The target is a HigA family addiction module antidote protein: MQSKSHSTTGKKSGAPKKLAPIHPGEILLEDYMKPLGLSAHRLGLDLHVPANRIAAIVRGERAITADTAMRLARYFSNTSAQFWLNGQVHYDLEVARDELTANIEREVHPRSVAS

The starting design was a 94-residue minibinder: MNLVLEVQYKGQDYTVEVPLDEEEPDWPIEQVDDEENKLTEAEKDKLFETVFELVSAFQKADEDNKELQLEEISKYVPDDIEITAYYEDEEEEQ

Predicted complex (target, then binder):
């Protein structure tokens, strides 16, 4: 099993420590498709989904949905639909954290907090 | 607004139509000549990857209200695949 690496071509000395979150499509590409020699076209045919959907998922541009997760789990039998969906949920939360946290904390108060 | 690409590869003609106003469109590549498909699996993969990258470039340019230049299009297209036409097709009222 190989871990997914982040691109290192950025050249900003003293750059911040923000690591890009890992989209589960990267896991699909690097840990399943590449080792088995599967193209997005071949995988789309085998899953009975449009190949451009697979291509977009592996680029991190499109989410893995429950339907796709179930198809992936049936096709790659050492995985589960939960495995794929958990990866997507984790990715979604990591992306949202930096964008939404301040606004949410301003607008939404814990139930036990007096206004 | 649909992007239409017409593509020739190995003497066979293909078209793809991409709704640019949809966030996550599906767009199959359709063979439009009357001949039997002669592509190997590797050739089908190459055609698909070429078209996917090109469509992605058009989608990004459209989001930025820009047009791809011909020189930029050539970066995506191997010598043995030809983009024979590309245009945006405006949909008439239904």
């Amino acid at each position: 099993m190989q871990s997914k690496s982040h691109s290192t071509t950025g050249k900003k000395s003293g750059a911040p420590k923000k690591l890009a979150p890992i989209h589960p499509g990267e896991i699909l590409l690097e840990d399943y498709m590449k080792p088995l020699g599967l193209s997005a076209h071949r995988l789309g045919l085998d899953l009975h989904v449009p190949a451009n959907r697979i291509a977009a998922i592996v680029r991190g541009e499109r989410a893995i949905t429950a339907d796709t997760a179930m198809r992936l789990a049936r096709y790659f039998s050492n995985t589960s639909a939960q495995f794929w969906l958990n990866g997507q949920v984790h990715y979604d939360l990591e992306v949202a954290r930096d964008e939404l946290t301040a606004n949410i904390e301003r607008e939404v108060h814990p139930r036990s907090v007096a206004s | 607004m649909n992007l239409v690409l017409e593509v020739q590869y190995k003497g066979q003609d293909y078209t793809v139509e991409v709704p640019l106003d949809e966030e996550e469109p599906d767009w199959p590549i359709e063979q439009v000549d009357d001949e039997e498909n002669k592509l190997t699996e590797a050739e089908k993969d190459k055609l698909f990857e070429t078209v996917f990258e090109l469509v992605s470039a058009f989608q990004k340019a459209d989001e930025d209200n820009k047009e791809l230049q011909l020189e930029e299009i050539s970066k995506y297209v191997p010598d043995d695949i030809e983009i024979t036409a590309y245009y945006e097709d405006e949909e008439e009222e239904q």

The site was a mostly helical, arginine-rich patch of the target, spanning Ser39 to Arg42 and Pro50 to Arg62. The binder met it with a loop, Glu24 to Trp27, and with its first helix, where Phe48 and Phe52 lay against the target's Asn52 and Ala55. All structures and effects described here were computed, and none was confirmed by experiment.

The first step combined E24L and F52L, and the prediction was a large regression from the starting design. The binder's Glu24 had formed a salt bridge with the target's Arg62, while Phe52 had rested on the target's Asn52, Ala55 and Arg59. With both leucines, no reliable complex emerged. Losing either the charge or the broad aromatic surface could have been responsible.

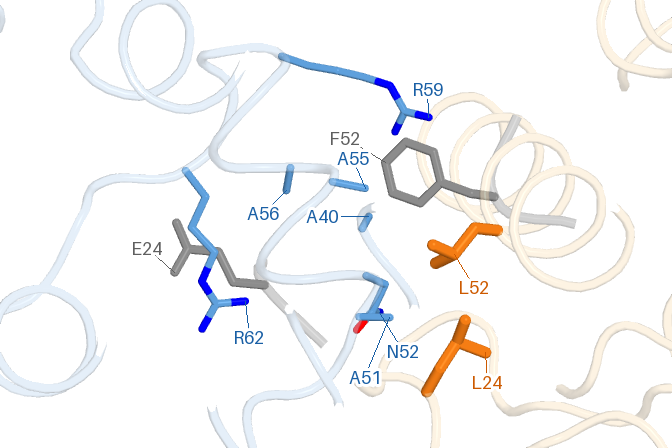
E24L and F52L near the target's Asn52, Ala55, Arg59 and Arg62, with old side chains gray, new ones orange and target residues blue. Throughout, dashed lines are the polar contacts of just the one model drawn; the text goes by what most predictions agree on, which may be fewer bonds.

The predicted effect of Q8T with Q59E on affinity was beneficial, and both changes were carried forward. Neither binder position, 8 in the first strand or 59 in the first helix, touched the target consistently before or after. In the loop, Glu24 gave up its salt bridge to the target's Arg62, while the backbones of Glu24 and Pro25 gained hydrogen bonds to that arginine. Extra negative charge may have suited the basic site, but neither change was tested alone.

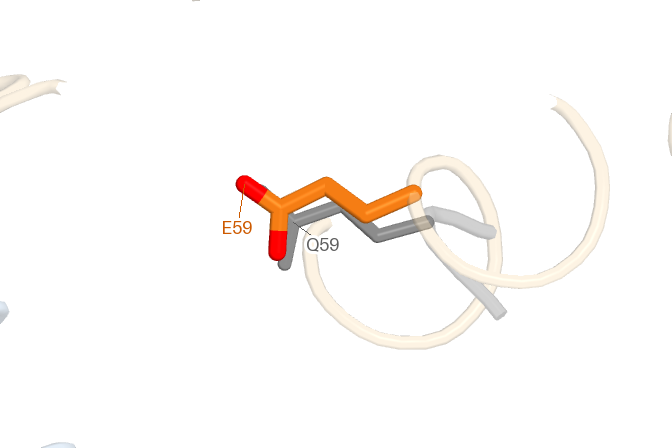
Q59E, with no target residue close enough to be drawn.

Following E24P, the binder was expected to bind far less tightly than the best design so far. Glu24 had leaned on the target's Arg62 and hydrogen-bonded to it through the backbone, whereas the proline variant found no dependable pose. Proline removed a negative charge and restricted the backbone, and either might have unsettled the loop.

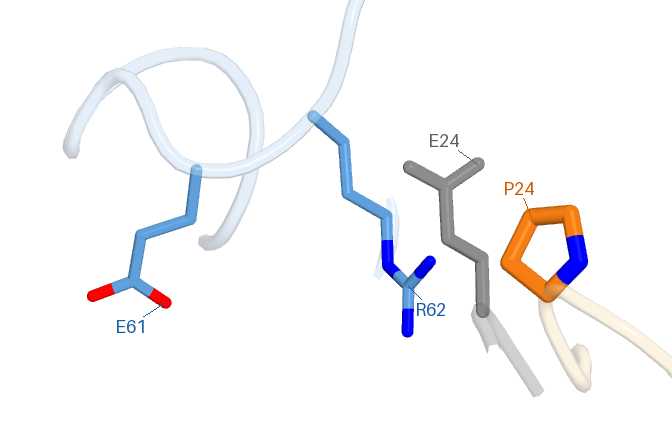
E24P beside the target's Glu61 and Arg62.

D26F, in the same loop, was modelled as a large setback. Asp26 had sat against the target's Pro50 and formed salt bridges with its Arg53 and Arg62. With phenylalanine, the binder could not be placed with confidence. A bulky, neutral ring was probably a poor substitute for a small carboxylate between positive charges.

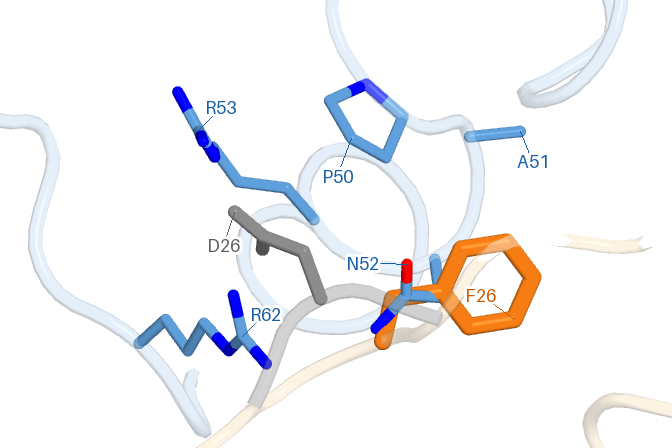
D26F overlaid on the earlier pose, near the target's Pro50, Arg53 and Arg62.

For E53Q, in the first helix, the computed effect on affinity was detrimental. Glu53 had made a salt bridge with the target's Arg59, which glutamine only grazed. Since the two side chains are nearly the same shape, the charge was probably what mattered.

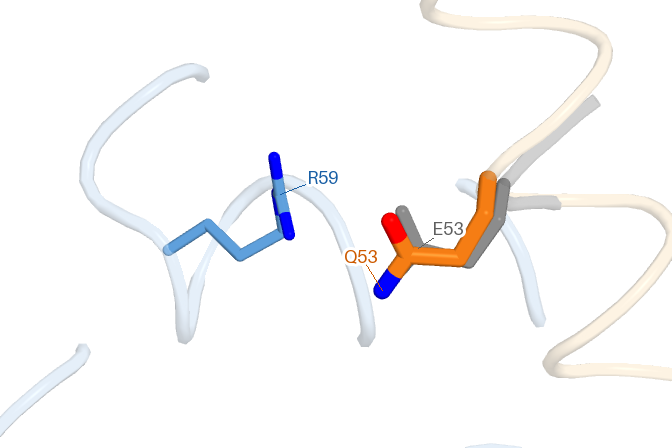
E53Q beside the target's Arg59.

After E24K and D26L together, predicted binding was much weaker. The loop's Glu24 had contacted the target's Arg62, and Asp26 had paired with both Arg53 and Arg62, but the variant had no credible pose. Replacing two acids with a base and a hydrocarbon plausibly spoiled the charge match, though each one's share was unclear.

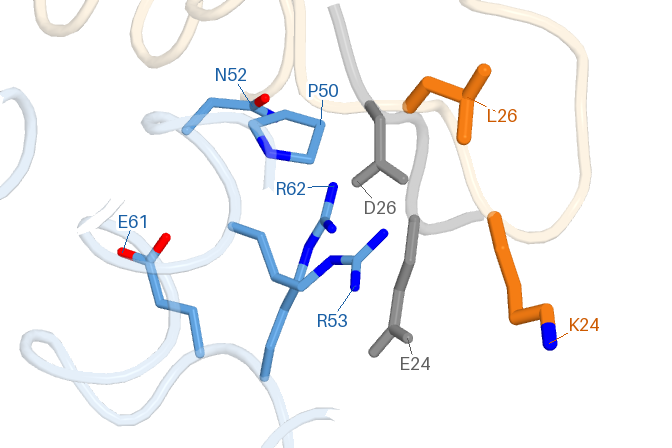
E24K and D26L overlaid on the earlier pose, near the target's Pro50, Arg53, Glu61 and Arg62.

F52W fell far below the best design so far in the prediction. Phe52 had fitted against the target's Asn52, Ala55 and Arg59, and with tryptophan no trustworthy complex was found. Aromatic character alone was apparently not enough, and the larger ring may have been too much for that space.

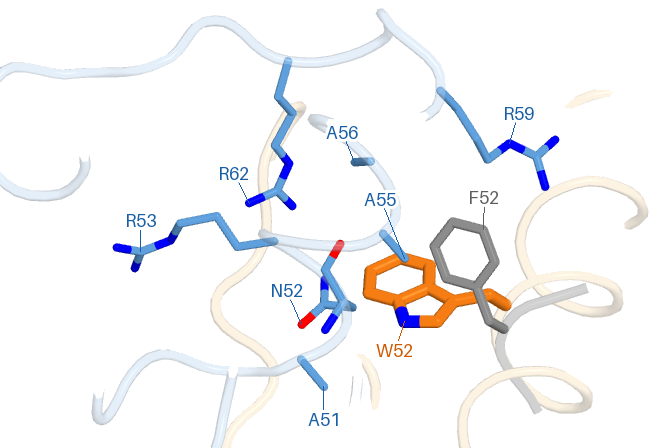
F52W overlaid on the earlier pose, near the target's Asn52, Ala55, Ala56 and Arg59.

The expected effect of Q69I on affinity was favorable, and the change was kept. Position 69, in the binder's second helix, had no lasting target contact as either residue. Elsewhere, the binder's Lys60 gained a salt bridge with the target's Glu61, while also approaching the like-charged Arg59. Isoleucine may have subtly altered the binder's own packing, but the contacts offered no direct explanation.

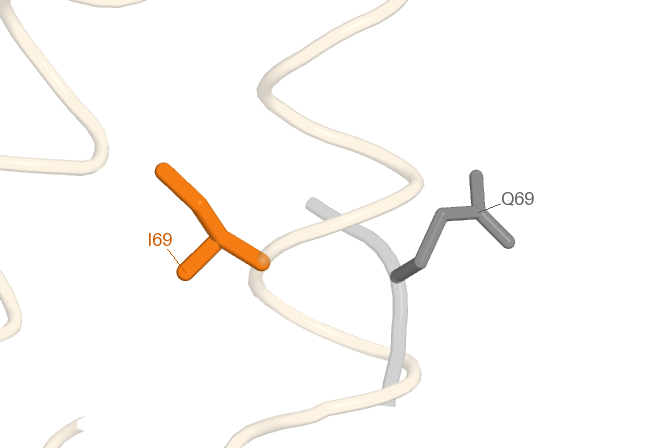
Q69I, with the old binder overlaid on the new pose and no target residue close enough to be drawn.

With P25Q, the binder was predicted to hold the target far less tightly. Glutamine kept the loop proline's backbone hydrogen bond to the target's Asn52 and added one to Arg62. The binder's Asp45 also settled against the target's Ser39, and its Ser56 hydrogen-bonded to the target's Glu61, although its Glu59 came near that same negative charge. The added contacts did not account for the loss, which may have reflected a loop no longer stiffened by proline.

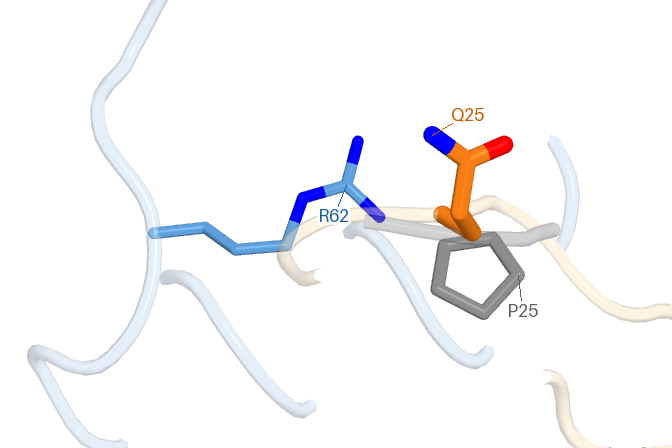
P25Q beside the target's Arg62.

E53M was a large computed regression. The helix's salt bridge to the target's Arg59 disappeared, and methionine made no consistent contact in its place. As with glutamine, a side chain of similar reach seemed unable to stand in for the charge.

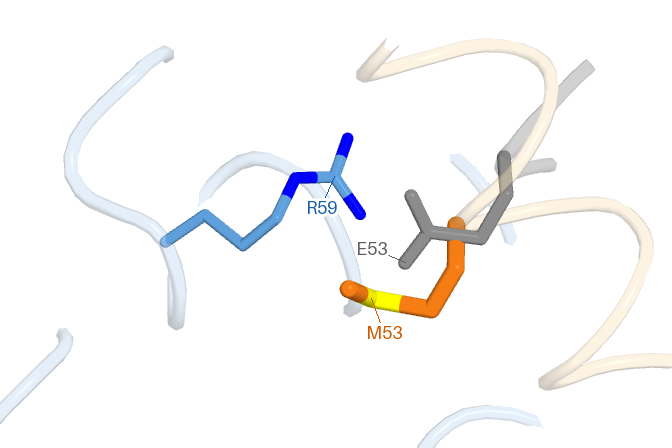
E53M beside the target's Arg59.

The predicted effect of E49D with F52R, both in the first helix, was strongly detrimental. Glu49 had only brushed the target's Ala40, whereas Phe52 had lain against its Asn52, Ala55 and Arg59. The variant gave no reliable pose. Swapping that ring for a positive charge beside the target's Arg59 was the likelier cause, though the step did not separate the changes.

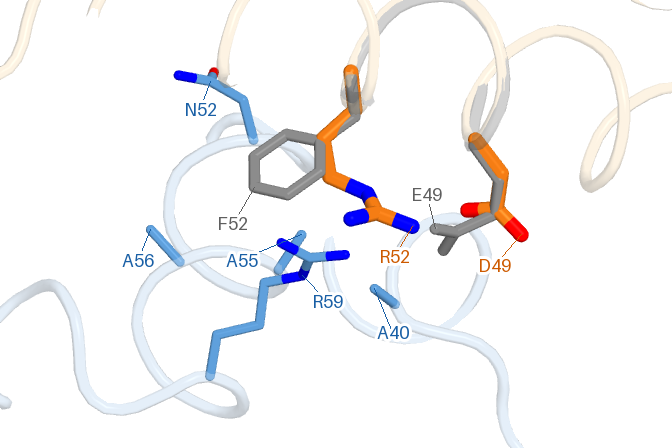
E49D and F52R overlaid on the earlier pose, near the target's Ala40, Asn52, Ala55 and Arg59.

Following W27L and E53D, much weaker binding was expected. The loop's Trp27 had covered the target's Asn52 and hydrogen-bonded to it through the backbone, while Glu53 had paired with the target's Arg59. No convincing complex remained. Leucine offered less surface and aspartate less reach, and either could have contributed.

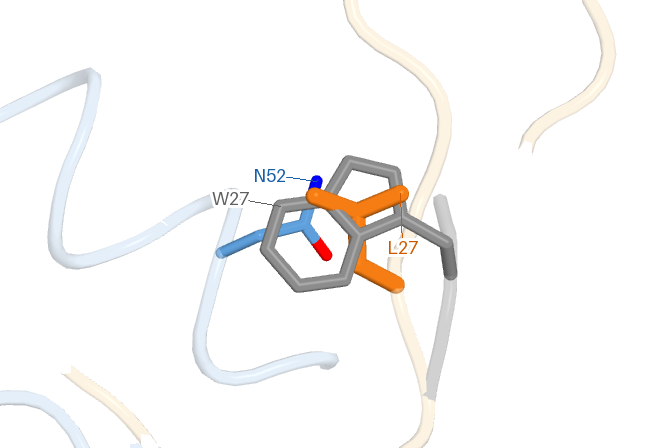
W27L overlaid on the earlier pose, beside the target's Asn52.

P25M was modelled as far inferior to the best design so far. Pro25 had made a backbone hydrogen bond to the target's Asn52, and with methionine the binder's placement became uncertain. Polar and nonpolar replacements had both fared badly, suggesting that proline's value lay in shaping the loop.

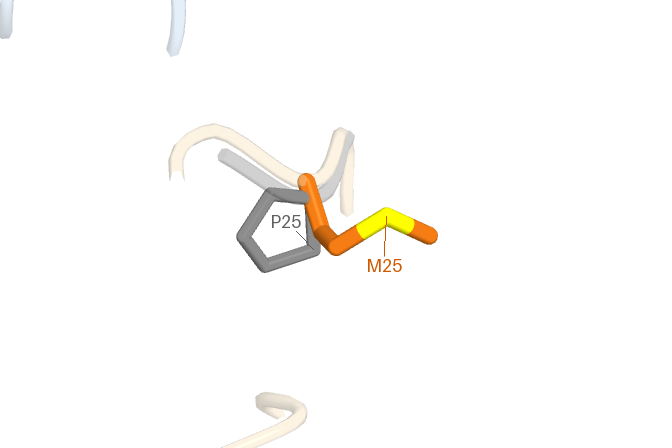
P25M, with no target residue close enough to be drawn.

For E24F, the computed effect on affinity was heavily unfavorable. Phenylalanine rested on the target's Arg62 just as glutamate had, so the contacts did not explain the drop. Glutamate may have been attracting the arginine even without a salt bridge.

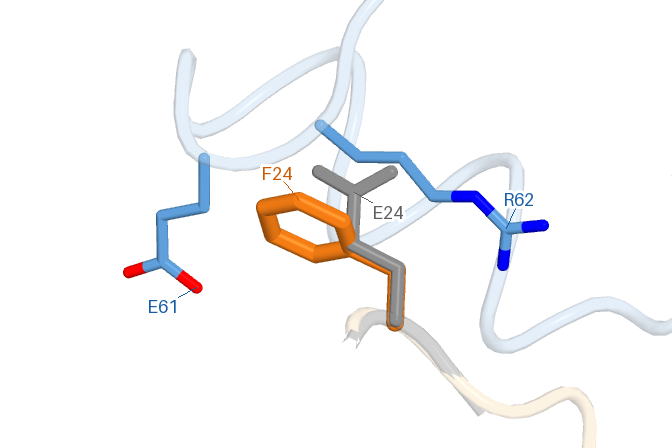
E24F near the target's Glu61 and Arg62, with the old binder overlaid on the new pose.

After E24A, the binder was predicted to bind less tightly, though the loss was smaller than with phenylalanine. Alanine, too, preserved the contact with the target's Arg62. That a small neutral residue also fell short pointed to the missing charge, with bulk perhaps adding to phenylalanine's penalty.

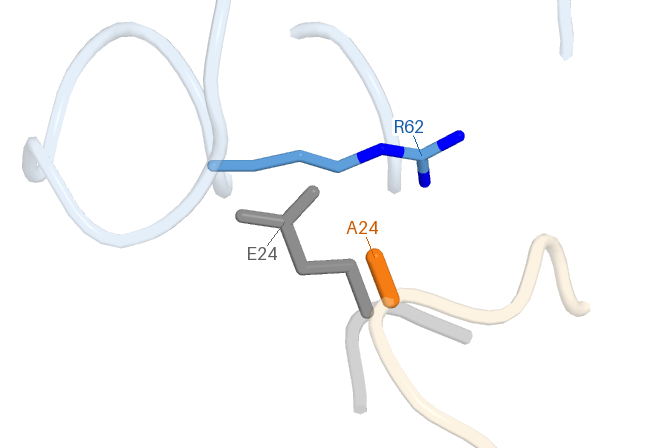
E24A near the target's Arg62, with the old binder overlaid on the new pose.

E24K on its own was a large predicted regression. Lysine still lay against the target's Arg62, gained a backbone hydrogen bond to it, and hydrogen-bonded to the backbone of the target's Glu61. Those bonds presumably could not offset turning a negative charge positive beside an arginine.

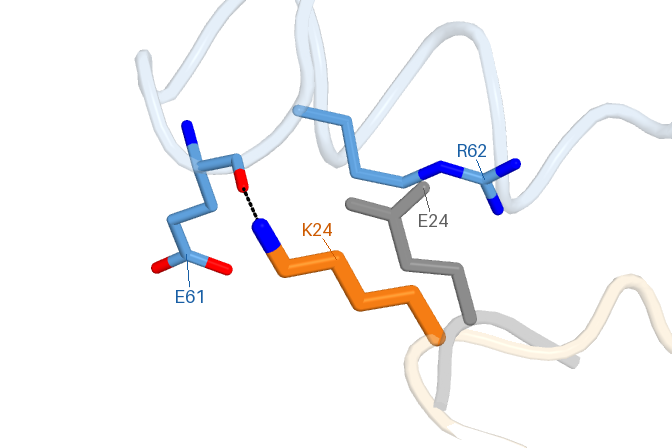
E24K beside the target's Glu61 and Arg62.

The modelled effect of K44A on affinity was beneficial, and the change was retained. Lys44, in the first helix, had pressed against the target's His41, which alanine scarcely reached. Less contact was better here, perhaps because a long, positive side chain had been a liability near the target's His41 and Arg42.

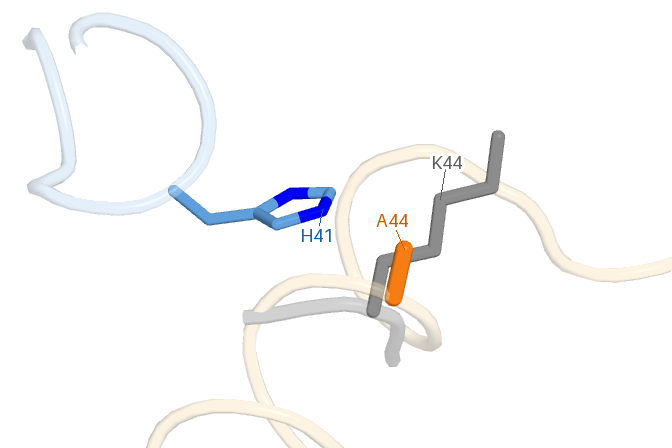
K44A beside the target's His41.

The best design overall carried Q8T, K44A, Q59E and Q69I: MNLVLEVTYKGQDYTVEVPLDEEEPDWPIEQVDDEENKLTEAEADKLFETVFELVSAFEKADEDNKELILEEISKYVPDDIEITAYYEDEEEEQ

Its predicted interface was confident, and it ranked far above the starting design. Compared with the start, the binder's Asp45 and Phe48 also engaged the target's His41, and its Phe52 extended to the target's Ala56.

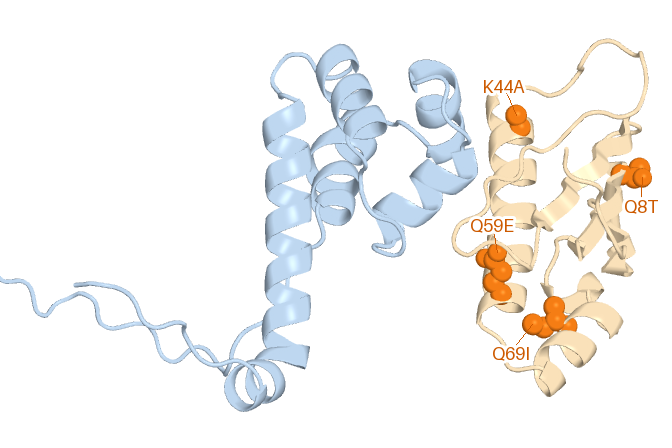
The whole final complex, with the target pale blue, the binder pale orange and side chains that differ from the start as orange spheres.

For this target, the predictions favored acidic binder residues facing the arginines: Asp26 at Arg53 and Arg62, Glu24 beside Arg62, and Glu53 at Arg59. They also favored a loop-shaping proline at binder position 25, and phenylalanine over tryptophan at 52, against the target's Asn52 to Arg59 helix. The binder's Trp27 and Phe48 supplied further packing, and its Glu41, Asp45 and Lys60 made polar contacts with the target's Arg42, Ser39 and Glu61 respectively, but none of these was changed in isolation. The computed gains came from a small side chain at 44 and from positions outside the interface. The changes to avoid, by these predictions, were neutralizing or reversing the acids at 24, 26 and 53, replacing Pro25, and enlarging Phe52.